Side-chain swaps in a nanobody against a YCII-related protein

The target is a YCII-related domain-containing protein from Hyphomicrobiales.

Target sequence: MEVVLLIEFEAAAPGRAALLERVGALALSGRGRLSFLGTAPGEADGPGREVLAVGLARAAEATALVARWREDGALPTGASVRYLAVQPLWSMEPLALMFP

Starting nanobody, numbered sequentially along the chain: EVQLVESGGGVVQPGGSLRLSCAASGFTVSDYTMYWYRQAAGIERELIAYIIQNGLSFYVDSVKGRFTISRDNSENTMYLQMNSLRAEDTGLYYCARDKNPFGFGFKGFEDYLHWGQGTLVTVSS

Backbone model:
């Protein structure tokens, strides 16, 4: 099952550079797809947060990657990770018509 | 209509430099992840570098330190500066953009790219 990782972290968090290097390398090796890196709204007077979206072919590969990144310190301190299964919002036939 | 037009290819000696251009129309280059691929004879097209919306760029080891992506928003153009060229850099160079600006997921990734026509780079003595 195809998944999207959403990784949210503070822009100044230790490990940010290592995470970006690891995620960038996935696309270069064909193992994943970097969809975007954006700014998430923070609390009114807090530092900005960043959100990284990464597409992967299978959920088991996604959990293994995140576990490896946690183990070697490539996941920013305080990062939240969400695993989103890619599911059609509609039936499969009408969904195909939505992607011209 | 989304269009990408590469230019700047040519014949150059080893150690030389070239700058490739990817002129874009139908979208703003800084709003999308943009890619450079190359294809040597007899080999599948390979991703060599890309730049994401905030300007961060990523490179395969074989070109890291020699190639640099940049963008000029006033000309709506992405560039690839290629320095210290080697014979193995010879090939057809393509720029690409995602067809879907929110391209989540992995399946069919390269089928969802807009491609340019390519520009030929030949590195020979």
């Amino acid at each position: 099952m195809e998944v999207v990782l959403l990784i949210e972290f503070e822009a100044a968090a230790p490990g940010r550079a290592a995470l970006l290097e690891r995620v960038g390398a996935l696309a270069l090796s064909g193992r994943g797809r970097l969809s975007f890196l954006g700014t998430a709204p923070g609390e009114a007077d807090g530092p900005g947060r960043e959100v990284l979206a990464v597409g992967l072919a299978r959920a088991a590969e996604a959990t293994a990657l995140v576990a490896r990144w946690r183990e070697d310190g490539a996941l920013p301190t305080g990062a939240s990770v969400r695993y989103l299964a890619v599911q059609p919002l509609w039936s499969m036939e009408p969904l195909a018509l939505m992607f011209p | 209509e989304v269009q990408l037009v590469e230019s700047g290819g040519g014949v150059v000696q080893p150690g030389g430099s070239l700058r490739l251009s990817c002129a874009a129309s139908g979208f703003t280059v800084s709003d999308y992840t943009m890619y450079w691929y190359r294809q040597a004879a007899g080999i599948e097209r390979e991703l060599i570098a890309y730049i994401i919306q905030n300007g961060l760029s990523f490179y395969v080891d074989s070109v890291k330190g020699r190639f640099t992506i940049s963008r000029d928003n006033s000309e709506n153009t992405m560039y690839l500066q290629m320095n210290s060229l080697r014979a193995e850099d010879t090939g057809l160079y393509y720029c690409a953009r995602d067809k879907n600006p929110f391209g989540f997921g992995f399946k069919g990734f390269e089928d969802y790219l807009h491609w340019g026509q390519g520009t030929l780079v030949t590195v020979s003595s």

All structures and binding effects here are computed by a model, not measured.

Trial 1 makes the swap F109M in the binder's CDR3, where the phenylalanine rests against target R33. Computed binding holds steady, so the starting design remains the incumbent, the best so far and the base for the next trial. Methionine also rests against R33, suggesting that this contact needs no aromatic ring.

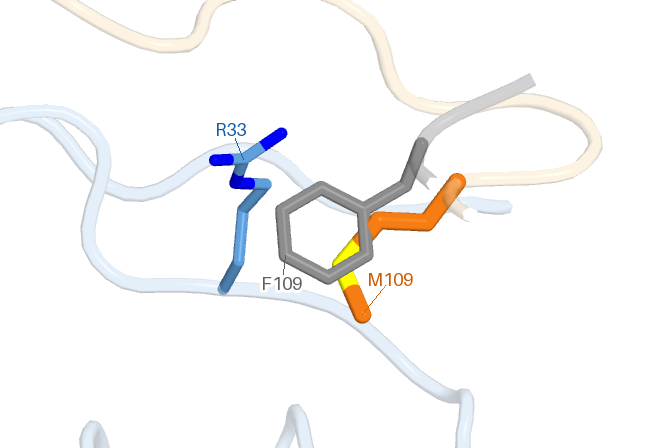
F109M beside target R33, with the old side chain gray, the new one orange and the target blue. In every panel, a dashed line is a polar contact in that particular model; the description keeps to bonds found in a majority of the models.

Trial 2 tries D98A in CDR3, where the aspartate forms a salt bridge with target R33. Computed binding goes down sharply, and the model cannot place the variant with confidence. Alanine has no charge to pair with arginine, so the salt bridge is probably an anchor.

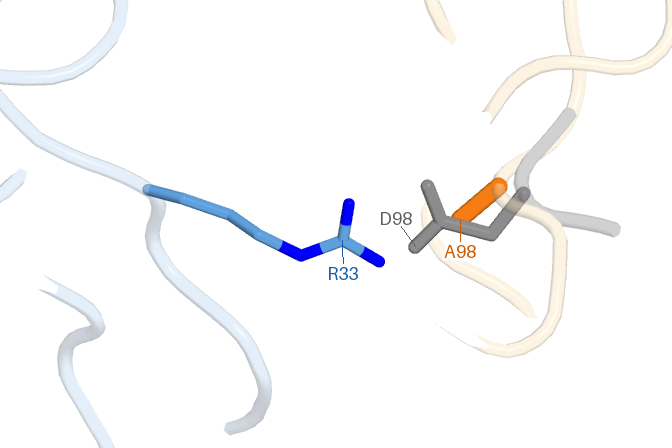
D98A and target R33, with the variant overlaid on the incumbent's pose.

Trial 3 tests F106W in CDR3. The phenylalanine lies against target G30, R31, G32, L56 and A57, and its backbone hydrogen-bonds to target E2. Predicted stability is about the same, and the incumbent stays. Tryptophan only grazes E2 and A57, so close packing here may be dispensable.

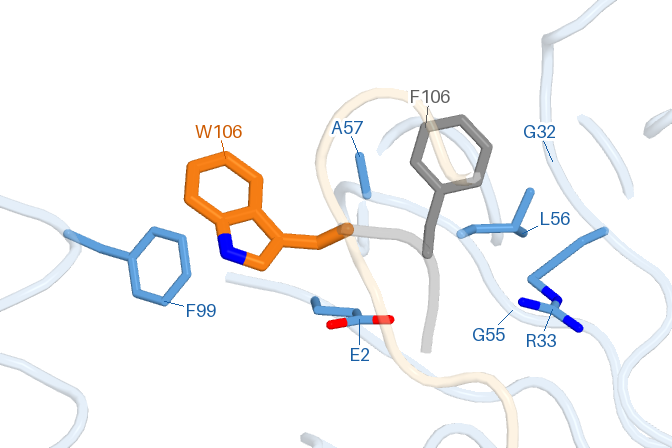
F106W among target E2, G32, R33, G55, L56 and A57.

Trial 4 moves to CDR2 with I52W, replacing an isoleucine that contacts target L34. The swap is predicted to destabilize the complex severely. No reliable pose emerges, but a plausible reason is that tryptophan, though also hydrophobic, is too bulky to fit against this target strand.

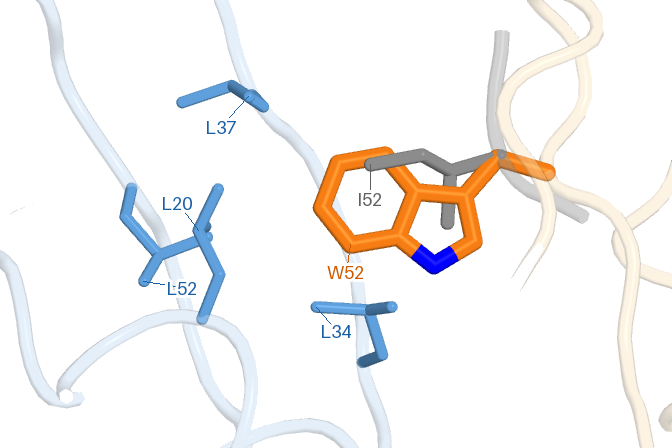
I52W near target L20, L34, L37 and L52.

Trial 5 pairs N54D with F106W. Binder N54, in CDR2, brushes target L37, while F106 has its backbone bond to target E2 and its packing around G32 and A57. Computed binding goes down, and the pose is uncertain. Since F106W alone changes little, suspicion falls on N54D or the combination: a negative charge beside a leucine may be costly to strip of water.

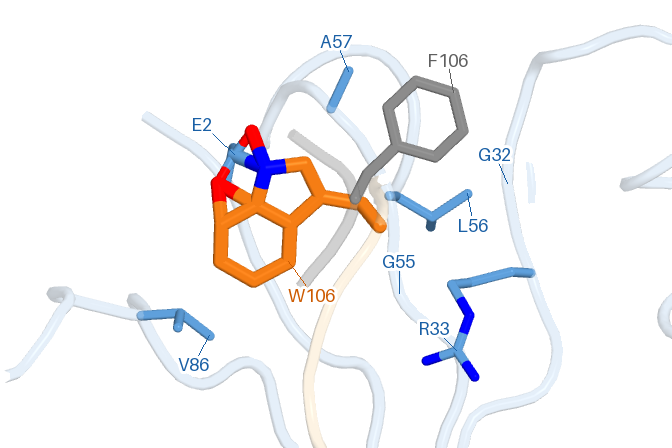
F106W, one of the paired swaps, near target E2, G32, R33, A57 and V86.

Trial 6 combines P101K, F102G and K107F in CDR3. Neither P101 nor F102 has a steady target contact, and the K107 backbone hydrogen-bonds to target E2. Together the swaps are predicted to destabilize the complex greatly. The model settles on no dependable arrangement. Removing a proline and adding a glycine could loosen the loop, but no single swap can be blamed.

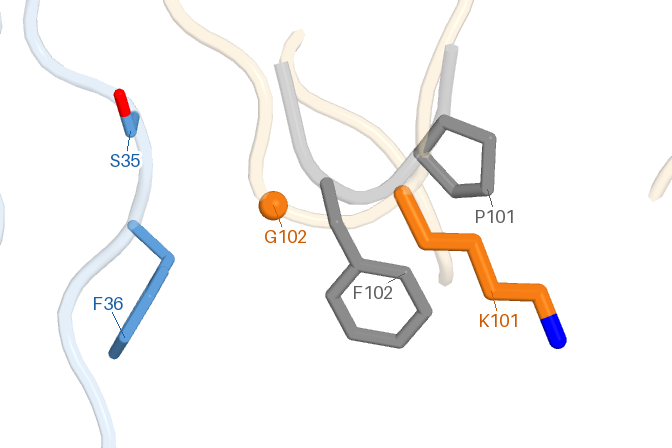
F102G and P101K near target S35 and F36, overlaid on the incumbent's pose.

Trial 7 makes F104L and Y112N, also in CDR3. F104 sits against target V4 and F36, whereas Y112 has no lasting contact. Computed binding goes up, and the design with both swaps becomes the incumbent. L104 keeps both hydrophobic partners and adds a backbone hydrogen bond to target S35, while N112 stays out of steady contact. Nearby, binder G105 gains a backbone bond to target R33, and F106 gains packing against target R33 and G55. The smaller leucine may let the loop settle closer to the strand, although the two swaps are not tested separately.

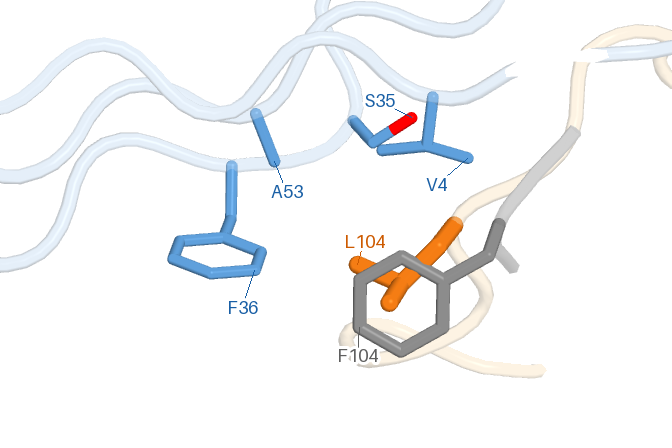
F104L with target V4, S35, F36 and A53.

Trial 8 tries Y50D in CDR2. The tyrosine lies along target helix residues G24, A27 and L28 and hydrogen-bonds to the G24 backbone. Computed binding goes down steeply, leaving no trustworthy pose. A short, charged aspartate probably cannot cover this nonpolar stretch or reproduce the bond.

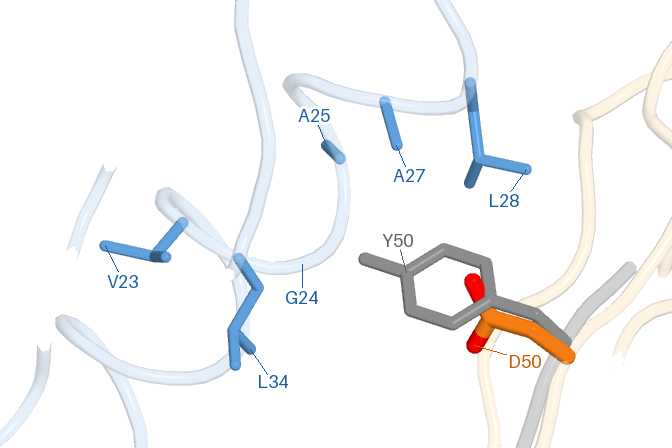
Y50D near target G24, A27, L28 and L34, overlaid on the incumbent's pose.

Trial 9 tests F58Y, at a CDR2 ring that also meets target G24. The swap is predicted to destabilize the complex strongly, and the binder's placement becomes uncertain. Tyrosine adds only a hydroxyl, but a ring can lie very close to a glycine, perhaps leaving that hydroxyl neither room nor a partner.

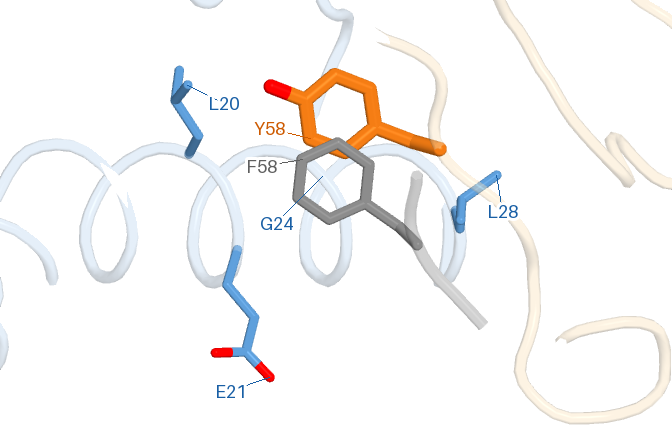
F58Y beside target L20, E21, G24 and L28.

Trial 10 groups Y50R, I52F and F58Y. Binder Y50 and F58 cover the target helix around G24, and I52 now touches target L34 and L37. Computed binding goes far down, with no reliable structure to inspect. F58Y alone could account for this, so the effects of the added charge at 50 and the added bulk at 52 remain unknown.

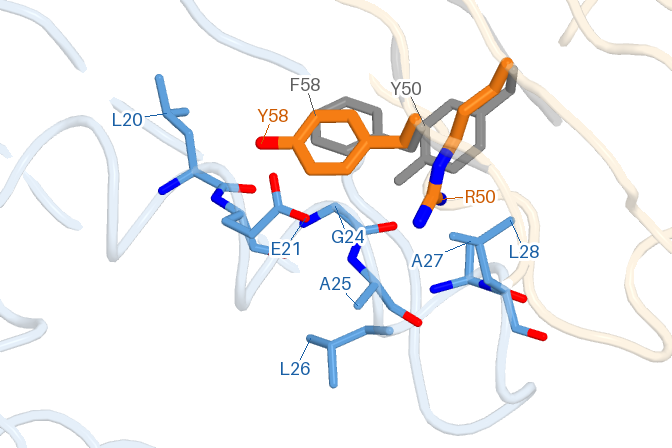
Y50R and F58Y near target L20, G24, A27 and L28, overlaid on the incumbent's pose.

Trial 11 makes N54L and Y59S in CDR2 and N100Q in CDR3. The old residues make only glancing contacts: N54 with target R16 and L37, Y59 with target L28, and N100 with target R33. The set is predicted to destabilize the complex badly, and the model cannot dock it confidently. Such light contacts do not explain the loss; altered loop shape is one possibility.

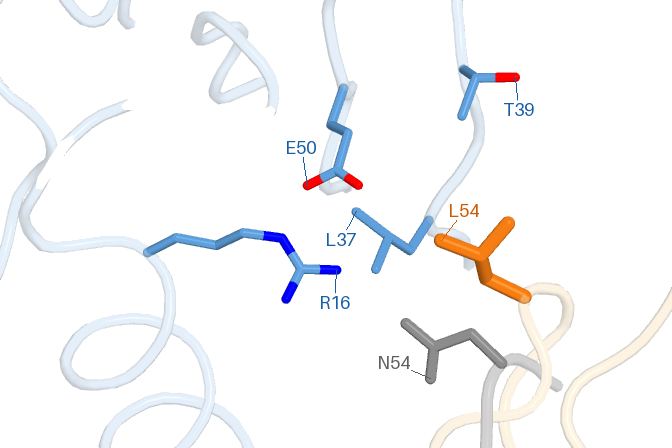
N54L near target R16, L37, T39 and E50.

Trial 12 tries G103P in CDR3, where the glycine backbone hydrogen-bonds to target R33. The swap is predicted to stabilize the complex and joins the incumbent. Proline presses against R33 instead, and binder Y35 gains a hydrogen bond to that arginine, while L104 loses its backbone bond to target S35. Proline adds nonpolar surface and restricts the backbone, which may outweigh the lost bonds by holding the loop in a suitable shape.

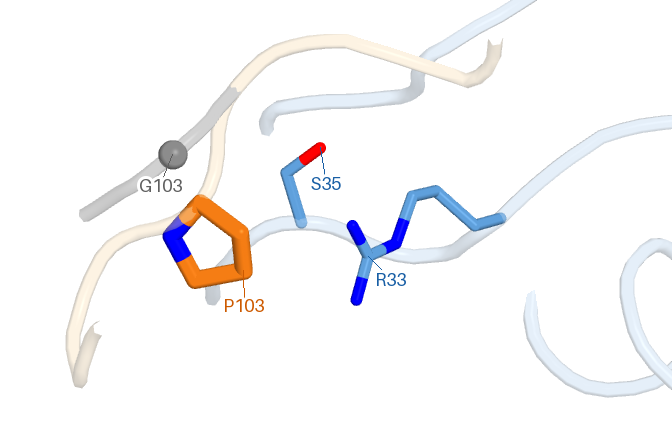
G103P with target R33 and S35.

Trial 13 pairs Y59I with L104T. Binder Y59 skims target L28, and L104 leans on target F36. Computed binding goes down by a wide margin, and no pose is dependable. Phenylalanine and leucine both serve at 104, so the smaller, more polar threonine may offer too little hydrophobic surface, though Y59I could also contribute.

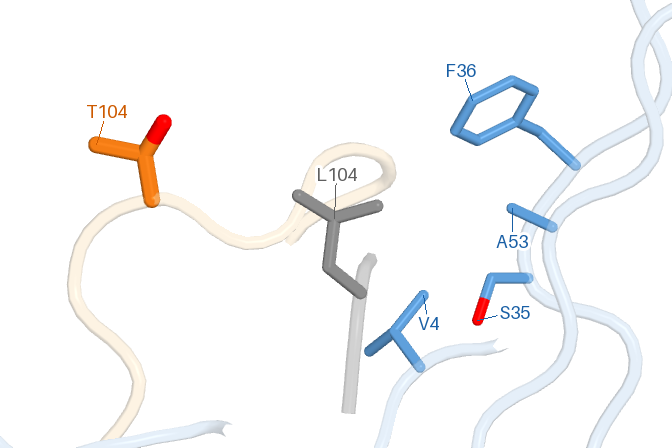
L104T near target V4, S35, F36 and A53, overlaid on the incumbent's pose.

Trial 14 tests Y35N in CDR1, where the tyrosine hydrogen-bonds to target R33. The swap is predicted to destabilize the complex substantially. Asparagine makes no steady target contact, although binder K107 gains packing against target E2. Earlier incumbents manage without the Y35 bond, so its loss is an incomplete explanation. The ring may also support the binder's own loops.

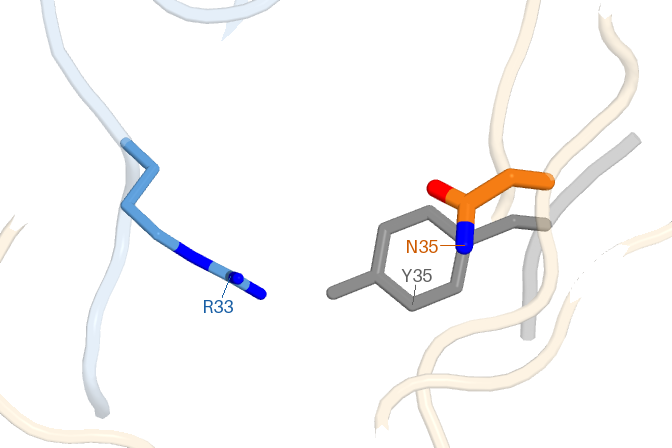
Y35N and target R33.

Trial 15 combines Y59H and F106R. Y59 lightly touches target L28, while F106 bonds through its backbone to target E2 and covers target R31 to R33 and G55 to A57. Computed binding is essentially unchanged, and neither swap is kept. H59 still brushes L28, and R106 only grazes target E2 and L89. Binder F58 gains packing against L28, while the Y35 bond to R33 and a contact between binder L47 and target A27 disappear. As with tryptophan, position 106 seems to tolerate losing its packing.

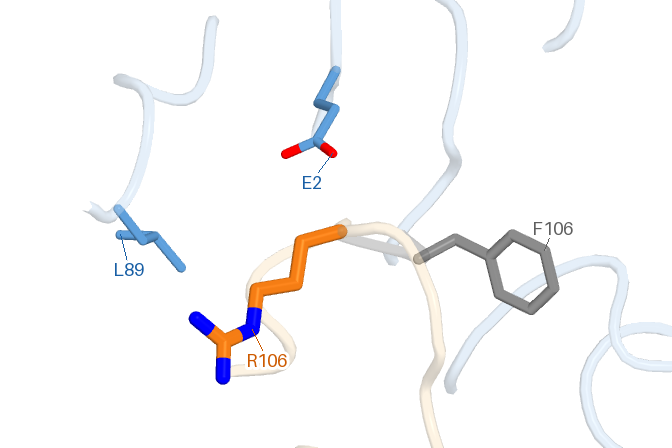
F106R near target E2 and L89, with the incumbent overlaid on the variant's pose.

Trial 16 makes N100H, P101K and D111E, at CDR3 positions that have no steady target contact. Computed binding goes up, and all three swaps are carried forward. K101 forms a backbone hydrogen bond to target S35, H100 and E111 make no lasting contact, and binder Y35 loses its bond to target R33. Unlike proline, lysine has a backbone NH and more freedom to bend, so the gain may reflect backbone fit more than charge. No variant isolates that swap, however, and it also appears in the losing combination of trial 6.

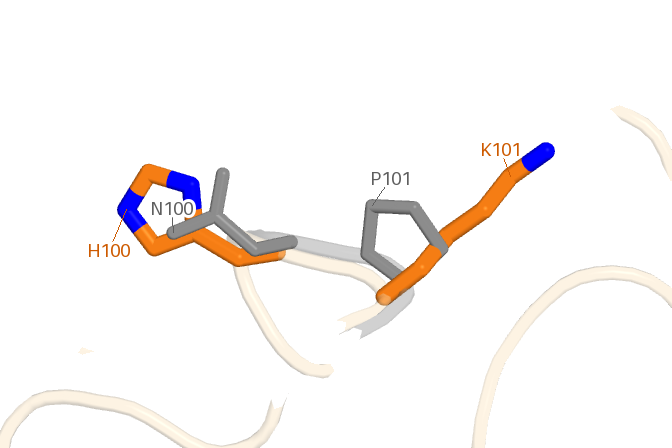
P101K and N100H, with the previous binder overlaid on the variant's pose and no target residue close enough to draw.

The best design overall carries N100H, P101K, G103P, F104L, D111E and Y112N, all in CDR3, and its computed binding is far above that of the start.

Final sequence: EVQLVESGGGVVQPGGSLRLSCAASGFTVSDYTMYWYRQAAGIERELIAYIIQNGLSFYVDSVKGRFTISRDNSENTMYLQMNSLRAEDTGLYYCARDKHKFPLGFKGFEENLHWGQGTLVTVSS

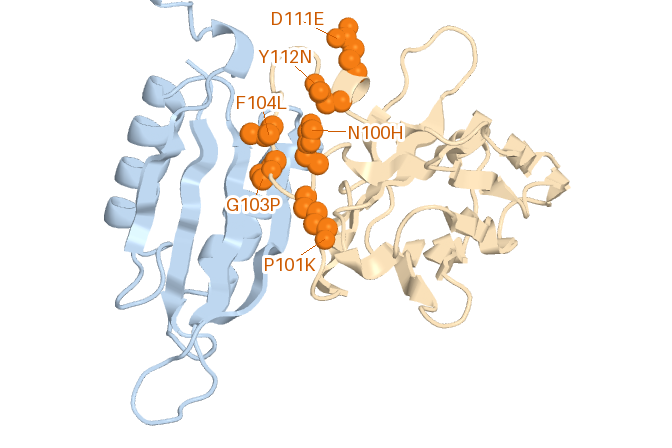
The final complex, with the target pale blue, the binder pale orange and the changed side chains as orange spheres.

In this final model, CDR3 appears to have shifted along the target's strands. Binder F102, initially without a steady contact, now lies against target V4, L6, L37 and L84. P103 meets target V4, R33, S35 and A53 to G55, and L104 touches target V86, leaving target F36 to binder I52, Q53 and N54.

The predictions thus favor a binder that covers the target helix at G24, A27 and L28 and the neighboring L34 with closely fitted side chains: tyrosine at 50, isoleucine at 52 and phenylalanine at 58. Around target R33, they favor an aspartate at 98 for the salt bridge, tyrosine at 35, and a nonpolar partner at 109, either phenylalanine or methionine. Along the strands, they favor proline at 103 between hydrophobic residues at 102 and 104, in a loop whose backbone can hydrogen-bond to target E2, R33 and S35. Position 106 accepts several large side chains. The changes to avoid, by these predictions, are removing the charge at 98, putting a short polar residue at 35 or 50, crowding 52 with tryptophan and adding a hydroxyl at 58, along with, less certainly, an acid at 54 or a small polar residue at 104.